# Substitutions in a minibinder against hydroxymethylglutaryl-CoA lyase

The starting design is a 92-residue minibinder with no reliably predicted placement on its target, hydroxymethylglutaryl-CoA lyase from leotiomyceta. All structures and binding effects here are model predictions, and experiments might show otherwise.

Target sequence: MPRRPRENSRGGTKRRLAEREELNSSRDQARAYQTAGANRRHPYGGRILCACEMGATEQMASTAEILESVLTQPPAAPHGIAYNYLVPNIRGLDSLVKIFQAKGAQNPSGYPTPPASPSPEQSAGRNARVEVHSGNSTEVSLFAAATETFSQKNTNCSIAESLERCKPIMELAKQHNIRVRGYVSVALGCPYEGPDVDPHKVAEITATLLEMGCDEVSVADTTGMGTAPRTRKLLDTLKEAGILNEDLALHFHDTYGMALVNTVFGLEHGVRIFDSSVGGLGGCPYSKGATGNVATEDLLHLLHSLGCETGVDLPKMAEIGQWITAQLGRQNDSRAGKATLSRMKDA

Starting design: MRIRIRLKKGSPFADKKITKDDVEQAIGMVEKMARRTLPPEDREAALELLDELDERSPGMSAEEQRAAVLEILERVPMPEESKEDVKQQLGL

Modelled complex:
């Protein structure tokens, strides 16, 4: 038998195959979100949230490939797709900007040509905005925790320090005309401090992020501990603090099955922007049997039954949810998605 | 995924009386999506027109109030396409 030089090759091949499978899984997830966004029939349709952290070497490589794919081969969409990237620090934003400058000059800022002195009639004629003409745009996300313990454990700093770290990121984003979305994590419950998170602290952090220049803030029930009474109390406290519903989004996790109930309370309060994930993807690593994010298909079924227009096709989203969960080797956690697919087979 | 919604006519949330705050919020949403705000004087004039809505609303049915909102929106100093976007936000 010839010598077996392949022990290194086998170990290297197995490692390369595992790395390729992980990359293919990330690519499939990004393609599912791109396909769902391209299914929009209205400018108010969904936006893709890419939960890629800029700052880890392996994660940056996958994020860079996704970003380059979006910049070079954007999906066709009548109103464009907004791609949102989590940026935990200034180096992550600088890396993102460098990729845009190298690969796609049109997308860090989109294509707004600010008029020097527009009249109201000229402004009306500009309803054909960058999203209509040029297609896609890019946003970045910043996050803050609503509790000190969560901030210390996740970012190794206090809430106040984490907000100070956001300021230079905001300045660089403003310099490049990049929209920034804020997130307030654990707003309705903290895994370390419990369910009684102070809604006034959430309001203070939310206002600070908006004052820094965030276009909107997503208030997140990261643990899924939120209940209807505590959601109402939080929303009332945000309103009393002067936070406008137009600047506010809600991000519910379904860990305890309350996300749709809490959504109805958000709708009643006047909130019109809600986060979700196809097939219920994502979530807390400590949550078993239930996903973190509310499934997009479940949210769509609720919203459509309440007479809301979303610009998102539930049957097509259900097909995507089935496909992506199969690609990832995970269960489809959407009840409405699975029920929709079952009815489509019977038709 | 971020889901932005609008209310259809007949939604449980759209059949409520449309308040000054609802119209102001819809204007703000349209301004944010267009990345363009009304000039300060035009926004002030719009708010004064919305005060007329609050003065007229007591005693109106929901149908009468929707007609009043449409009439007031026609006088708001904003582009016609923006007025259509506001109407869509309100389910009109």
């Amino acid at each position: 038998m010839p010598r077996r030089p392949r022990e290194n090759s086998r170990g290297g091949t197995k490692r390369r195959l595992a790395e390729r499978e992980e990359l293919n899984s990330s690519r499939d997830q990004a393609r599912a979100y791109q396909t769902a966004g391209a299914n929009r029939r209205h400018p108010y349709g969904g936006r893709i949230l890419c939960a890629c952290e800029m700052g880890a070497t392996e994660q940056m490589a996958s994020t860079a490939e996704i970003l380059e794919s979006v910049l070079t081969q954007p999906p066709a969409a009548p109103h464009g797709i907004a791609y949102n990237y989590l940026v935990p620090n200034i180096r992550g934003l600088d890396s993102l900007v460098k990729i845009f400058q190298a690969k796609g000059a049109q997308n860090p800022s989109g294509y707004p040509t600010p008029p020097a002195s527009p009249s109201p009639e000229q402004s009306a004629g500009r309803n054909a905005r960058v999203e209509v003409h040029s297609g896609n745009s890019t946003e970045v996300s910043l996050f803050a925790a609503a509790t000190e313990t969560f901030s210390q454990k996740n970012t190794n700093c206090s809430i106040a320090e984490s907000l100070e770290r956001c300021k230079p990121i905001m300045e660089l984003a403003k310099q490049h005309n990049i929209r920034v979305r804020g997130y307030v994590s654990v707003a309705l419950g903290c895994p370390y401090e419990g369910p009684d998170v102070d809604p006034h602290k959430v309001a203070e952090i939310t206002a600070t992020l908006l004052e820094m220049g965030c276009d909107e803030v997503s208030v997140a029930d990261t643990t899924g501990m939120g209940t209807a009474p505590r959601t109402r109390k939080l929303l009332d406290t945000l309103k009393e603090a002067g936070i406008l519903n137009e600047d506010l989004a809600l991000h519910f996790h379904d860990t305890y099955g309350m996300a749709l109930v809490n959504t109805v309370f958000g709708l009643e309060h006047g909130v019109r922007i809600f986060d979700s994930s196809v097939g219920g993807l994502g979530g807390c690593p400590y949550s078993k049997g239930a996903t973190g994010n509310v499934a997009t298909e479940d949210l769509l079924h609720l919203l459509h039954s309440l007479g809301c227009e979303t610009g998102v096709d539930l049957p097509k989203m259900a097909e995507i949810g089935q496909w992506i969960t199969a690609q990832l080797g995970r269960q489809n956690d959407s009840r409405a998605g699975k029920a929709t697919l079952s009815r489509m087979k019977d038709a | 995924m971020r889901i932005r919604i609008r209310l259809k006519k007949g939604s449980p949330f759209a059949d409520k009386k449309i308040t000054k705050d609802d119209v102001e919020q819809a204007i703000g949403m349209v301004e944010k999506m267009a990345r363009r705000t009304l000039p300060p004087e035009d926004r002030e004039a719009a708010l004064e027109l919305l005060d007329e809505l609050d003065e007229r609303s007591p005693g109106m049915s929901a149908e009468e109030q929707r007609a009043a909102v449409l009439e007031i929106l026609e006088r708001v100093p904003m582009p016609e396409e923006s007025k259509e976007d506001v109407k869509q936000q309100l389910g009109l």

Each mutant is compared with the parent sequence, the best design up to that point. Substitutions are always in the binder, and target residues are identified as such.

## 1. K8R+E81S

Lys8 lies in a loop and Glu81 in helix 4, neither with assignable contacts. The pair is predicted to be neutral and is not kept. The binder's placement remains uncertain.

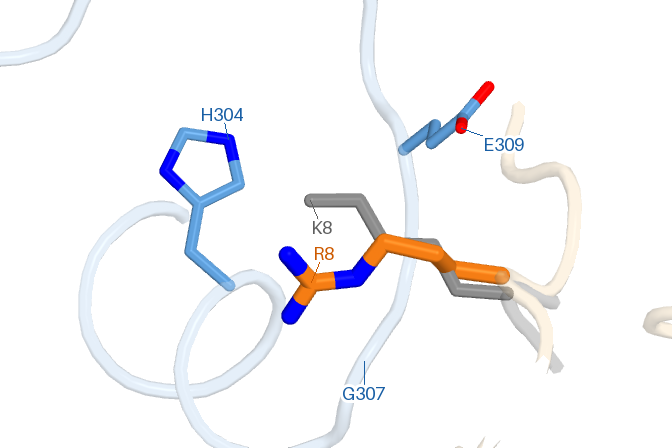
K8R near target His304, Gly307 and Glu309, with the old side chain gray, the new one orange and target residues blue. Dashes in these pictures mark polar contacts in a single prediction; only those that persist from model to model count as bonds in the text.

## 2. E81S+Q89I

Both substitutions fall in helix 4, removing a charge and replacing an amide with a branched hydrocarbon. Computed binding goes down, with no dependable pose to explain why.

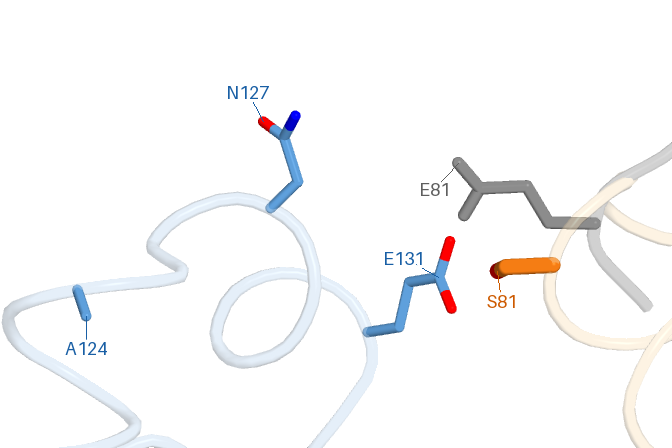
E81S near target Ala124, Asn127 and Glu131.

## 3. K16M+E81M

Methionine replaces two charged residues, Lys16 in a loop and Glu81. This mutant is a poorer predicted binder, and its contacts are still undefined.

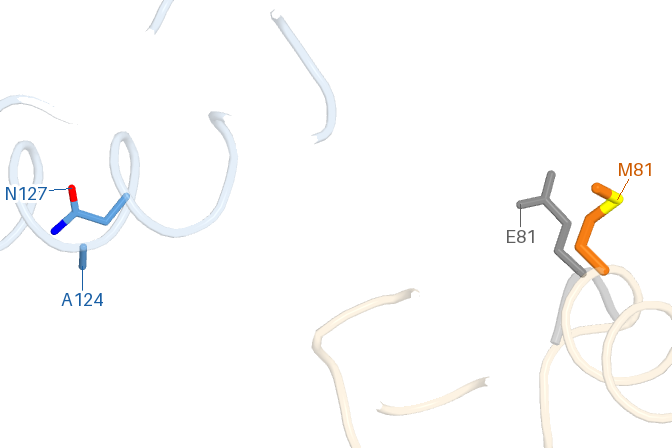
E81M near target Ala124 and Asn127.

## 4. M1Y+I3G

The terminal Met1 becomes aromatic, while Ile3 in strand 1 loses its side chain. The combination is predicted to be deleterious. Glycine may loosen the strand, although no settled pose supports this reading.

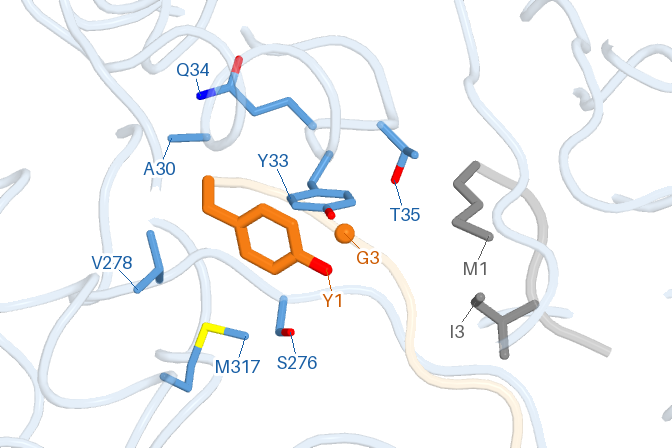
M1Y+I3G near target Tyr33, Ser276 and Met317, with the old binder laid onto the new pose.

## 5. K32R

Lys32 in helix 1 becomes arginine, keeping its positive charge. The mutant is predicted to bind more weakly, for reasons its uncertain placement leaves open.

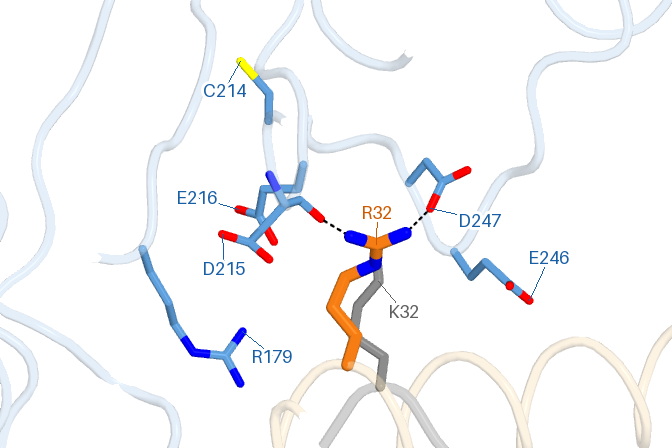
K32R near target Asp215, Glu246 and Asp247.

## 6. T37N

Asparagine replaces Thr37, also in helix 1. Computed binding goes up sharply, and this mutant becomes the parent sequence. The binder now has a defined pose, with backbone hydrogen bonds from Ile3 and Ile5 to target Phe274 and Arg272. Asn37 itself makes no lasting target contact, so its effect may be indirect, perhaps through the binder's conformation.

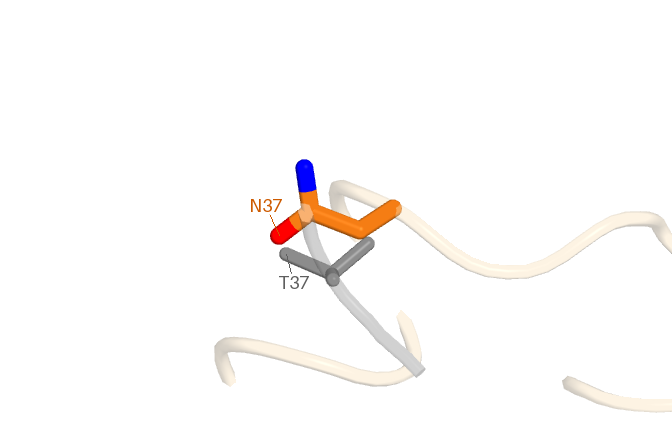
T37N, with no target residue close enough to draw.

## 7. K8N

Lys8 rests against target Gly307 and Glu309 and shares a backbone hydrogen bond with the glycine. Asparagine leaves predicted binding essentially unchanged and is not retained. It makes the same contacts, although Ile5 loses touch with target Leu267. The backbone probably matters more here than the charge.

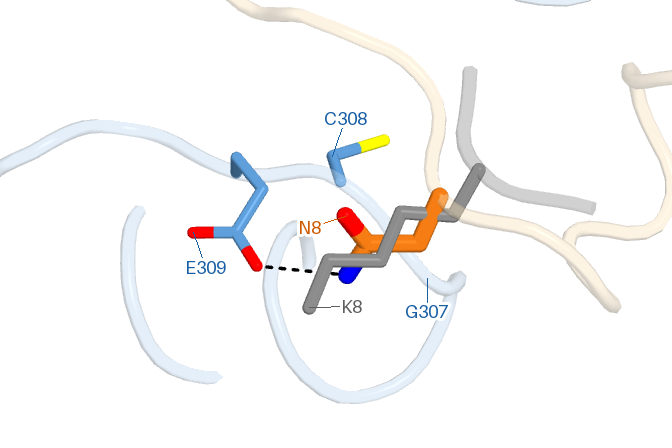
K8N near target Gly307, Cys308 and Glu309.

## 8. K8F+F13R

Lys8, beside target Gly307, changes together with Phe13, a loop residue nestled against target Leu267, Glu268 and Leu306. The result is a far poorer predicted binder, without a defined pose. Placing a charge against two leucines is a plausible cause, but K8F may contribute.

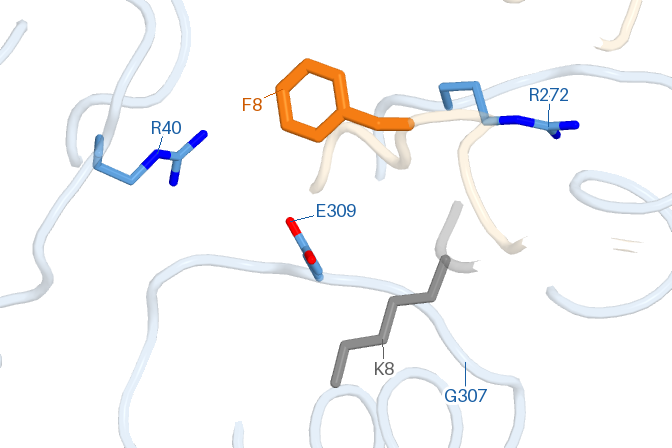
K8F laid onto the earlier pose, near target Arg40, Arg272, Gly307 and Glu309.

## 9. M29F

Met29 in helix 1 contacts target Glu246. With phenylalanine here, computed binding goes down. The ring keeps that contact, but the pose shifts and Lys32 loses its salt bridge to the same glutamate. New links from Arg36 to target Asp215 and from Gln89 to target Glu246 apparently do not compensate, suggesting that the rigid ring fits less well.

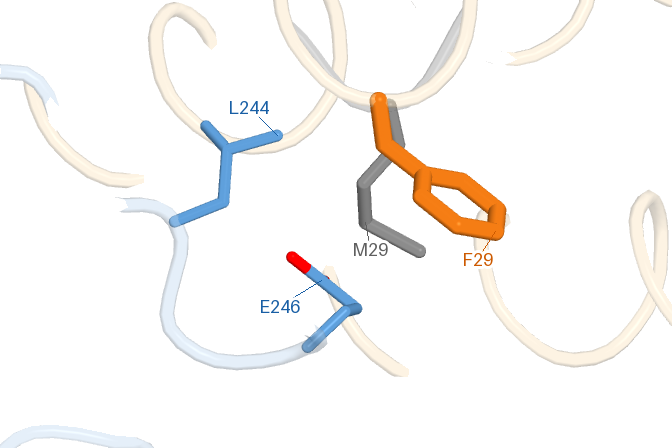
M29F near target Leu244 and Glu246.

## 10. I3Q+M29R

Ile3 pairs its backbone with target Phe274 and sets its side chain against target Leu299 and Thr310, while Met29 meets target Glu246. The mutant is predicted to bind much more weakly and can no longer be placed reliably. Glutamine may suit the largely nonpolar site poorly, though its effect cannot be separated from that of M29R.

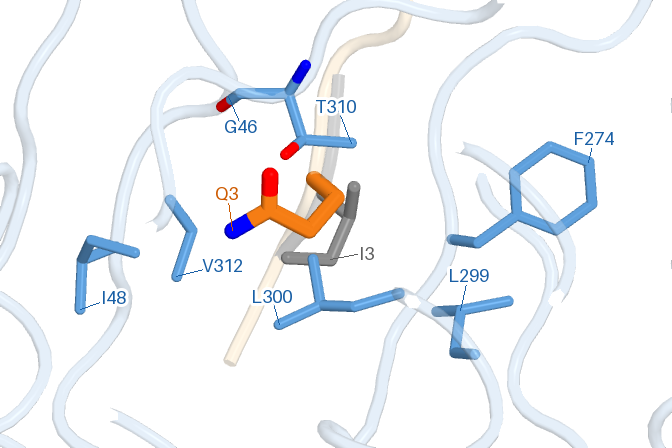
I3Q near target Phe274, Leu299 and Thr310.

## 11. K32R+E81A

Lys32 lies against target Leu244 and forms salt bridges with target Glu246 and Asp247, whereas Glu81 has no consistent partner. Changing both is predicted to be deleterious. Arg32 keeps both bridges and Arg36 gains one to target Asp215, so the contacts do not explain the decline. K32R alone also lowers computed binding in the starting design, which hints at a preference for lysine.

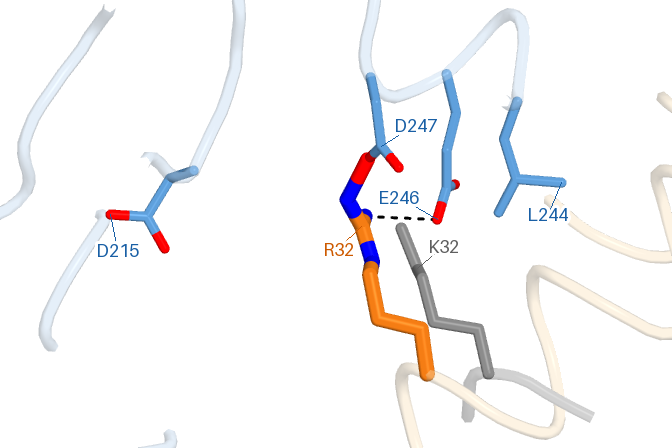
K32R near target Asp215, Leu244, Glu246 and Asp247.

## 12. I5K+Q25L

Ile5, just beyond strand 1, sits among target Leu267, Arg272, Leu303 and Cys308. Gln25 in helix 1 touches target Leu244 and hydrogen-bonds to the backbone of target Asn245. Computed binding drops steeply, and the pose becomes uncertain. A charge in mostly hydrophobic surroundings, the loss of a hydrogen-bonding side chain, or both could be responsible.

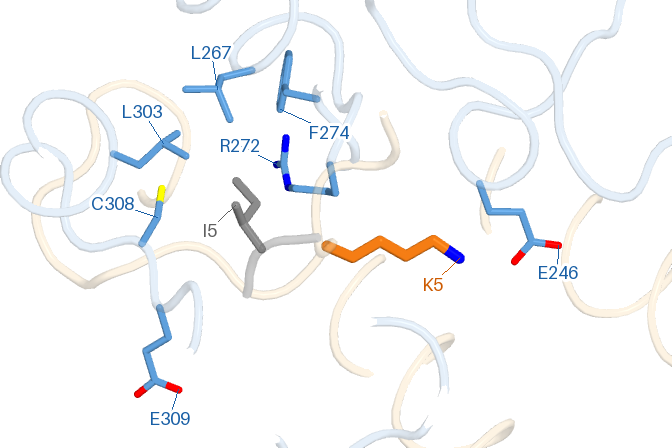
I5K laid onto the earlier pose, near target Leu267, Arg272, Leu303 and Cys308.

## 13. P12Y+M33R

The loop residue Pro12 only grazes target Leu306, and Met33 in helix 1 has no persistent target contact. This mutant is predicted to bind more tightly and becomes the parent sequence.

Tyr12 lies against target Leu306 and forms a backbone hydrogen bond with it, plausibly using the amide hydrogen that proline lacks. Arg33 adds a salt bridge to target Glu246, though it also approaches the like-charged target Arg126. Ile5 trades target Leu267 for target Phe274, while Lys8 and Ser11 lose hydrogen bonds to the target backbone. Either substitution could account for the net gain.

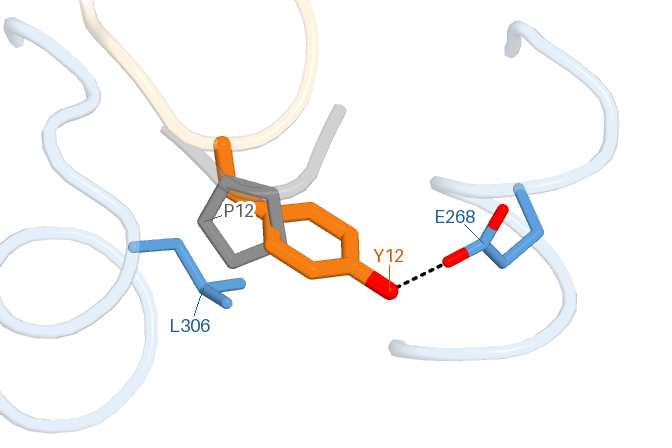
P12Y near target Glu268 and Leu306.

## 14. Q25D+G91L

Gln25 contacts target Leu244 and Asn245, while Gly91, in the terminal loop, has no regular partner. The pair is predicted to be beneficial, and both substitutions are carried forward.

Asp25 keeps a hydrogen bond to the backbone of target Asn245 and adds another to that residue, and Leu91 brushes target Arg272. Glu24 takes over from Asp21 in bridging to target Lys239, while Met1 and Lys32 gain packing against target Ala36 and Glu246, respectively. A better polar fit along helix 1 may be the reason, but neither substitution is tested alone.

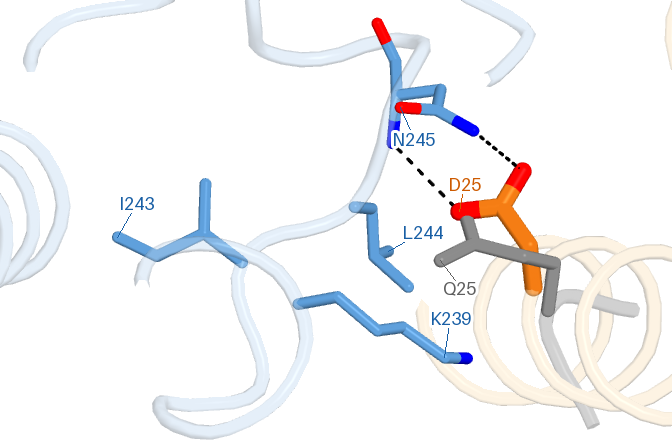
Q25D near target Lys239, Leu244 and Asn245.

## 15. M1Q+I5D

Met1 fits against target Ala36, Val312 and Met317, and Ile5 against target Arg272, Phe274, Leu303 and Cys308. Making both polar is predicted to be strongly deleterious, and no reliable pose remains. As with I5K+Q25L, a charge at position 5 probably disrupts hydrophobic packing, although a second substitution clouds both cases.

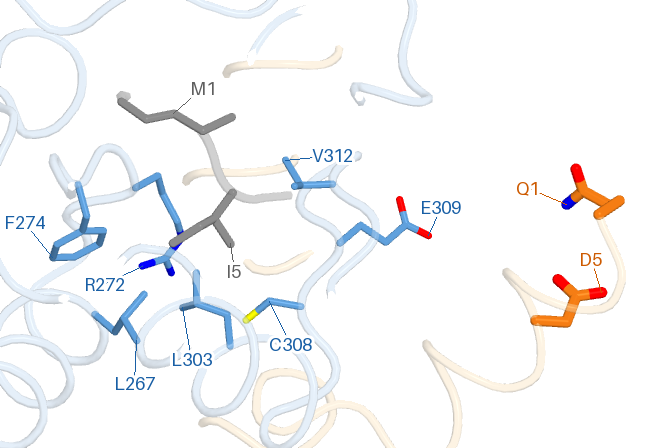
M1Q+I5D laid onto the earlier pose, near target Phe274, Leu303, Cys308 and Val312.

## 16. M1R+E24D

Met1 occupies its nonpolar site, and Glu24 in helix 1 forms a salt bridge with target Lys239. The mutant is a poorer predicted binder. Arg1 keeps the backbone hydrogen bond to target Ser276 and the contact with target Met317, but exchanges target Ala36 and Val312 for target Ile48. The shorter Asp24 scarcely reaches the lysine, and in the shifted pose Glu81 loses its contact with target Tyr44. Both substitutions may carry a cost.

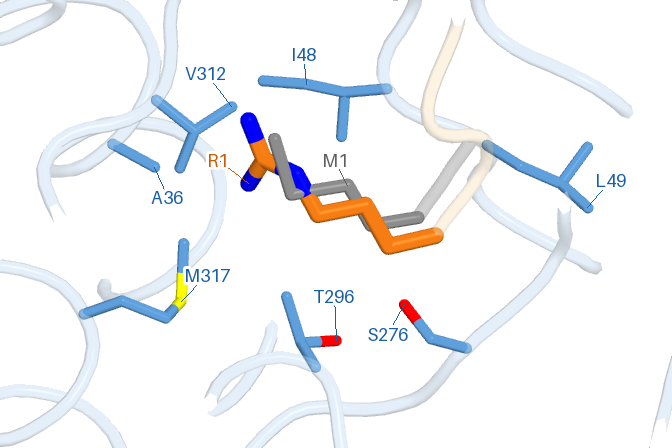
M1R near target Ala36, Ile48, Ser276 and Met317.

## 17. F13D

Phe13 lies against target Leu267, Glu268, Leu306 and Cys308. With aspartate in its place, the design is predicted to bind more weakly. It adopts a different pose, in which Asp13 forms a salt bridge with target Arg272. That ion pair apparently cannot replace the ring's packing, consistent with the result for K8F+F13R.

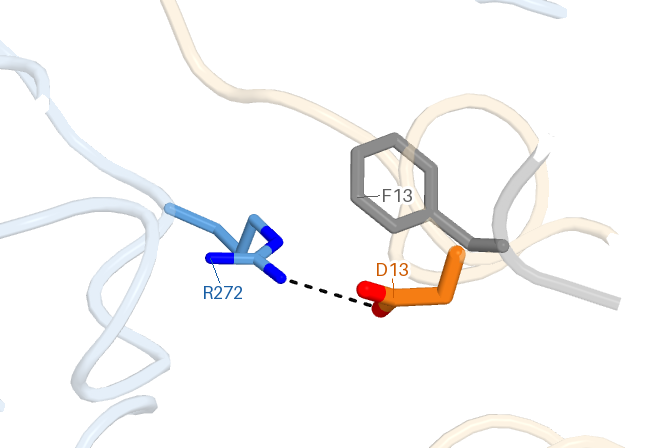
F13D near target Arg272, with the old binder laid onto the new pose.

## The resulting design and the target's preferences

The best design is mutant 14, which carries P12Y+Q25D+M33R+T37N+G91L relative to the start. It is a far better predicted binder, with a confidently modelled interface.

Final design: MRIRIRLKKGSYFADKKITKDDVEDAIGMVEKRARRNLPPEDREAALELLDELDERSPGMSAEEQRAAVLEILERVPMPEESKEDVKQQLLL

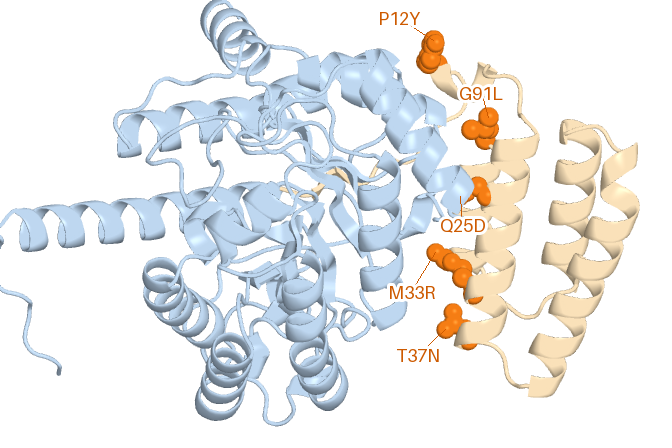
The final complex, with the target pale blue, the binder pale orange and side chains that differ from the start as orange spheres.

The predictions favor an extended N-terminal segment in which Met1, Ile3 and Ile5 form backbone hydrogen bonds with target Ser276, Phe274 and Arg272, while their hydrophobic side chains cover target Met317, Leu299 and Leu303. Between them, Arg2 bridges to target Glu139 and Glu216. In the following loop, Tyr12 offers a backbone hydrogen bond and Phe13 an aromatic surface to target Leu306, whereas position 8 tolerates asparagine.

Along helix 1, the favored chemistry is mostly polar: Glu24 reaches target Lys239, Asp25 hydrogen-bonds to target Asn245, and Lys32 and Arg33 meet the acidic patch of target Glu246 and Asp247. Asn37 is strongly favored over threonine despite having no stable target contact.

The predictions argue against aspartate at position 13, phenylalanine at 29 and arginine at 32. On the evidence of paired substitutions, they also disfavor shortening Glu24 and placing polar or charged side chains at positions 1, 3 and 5.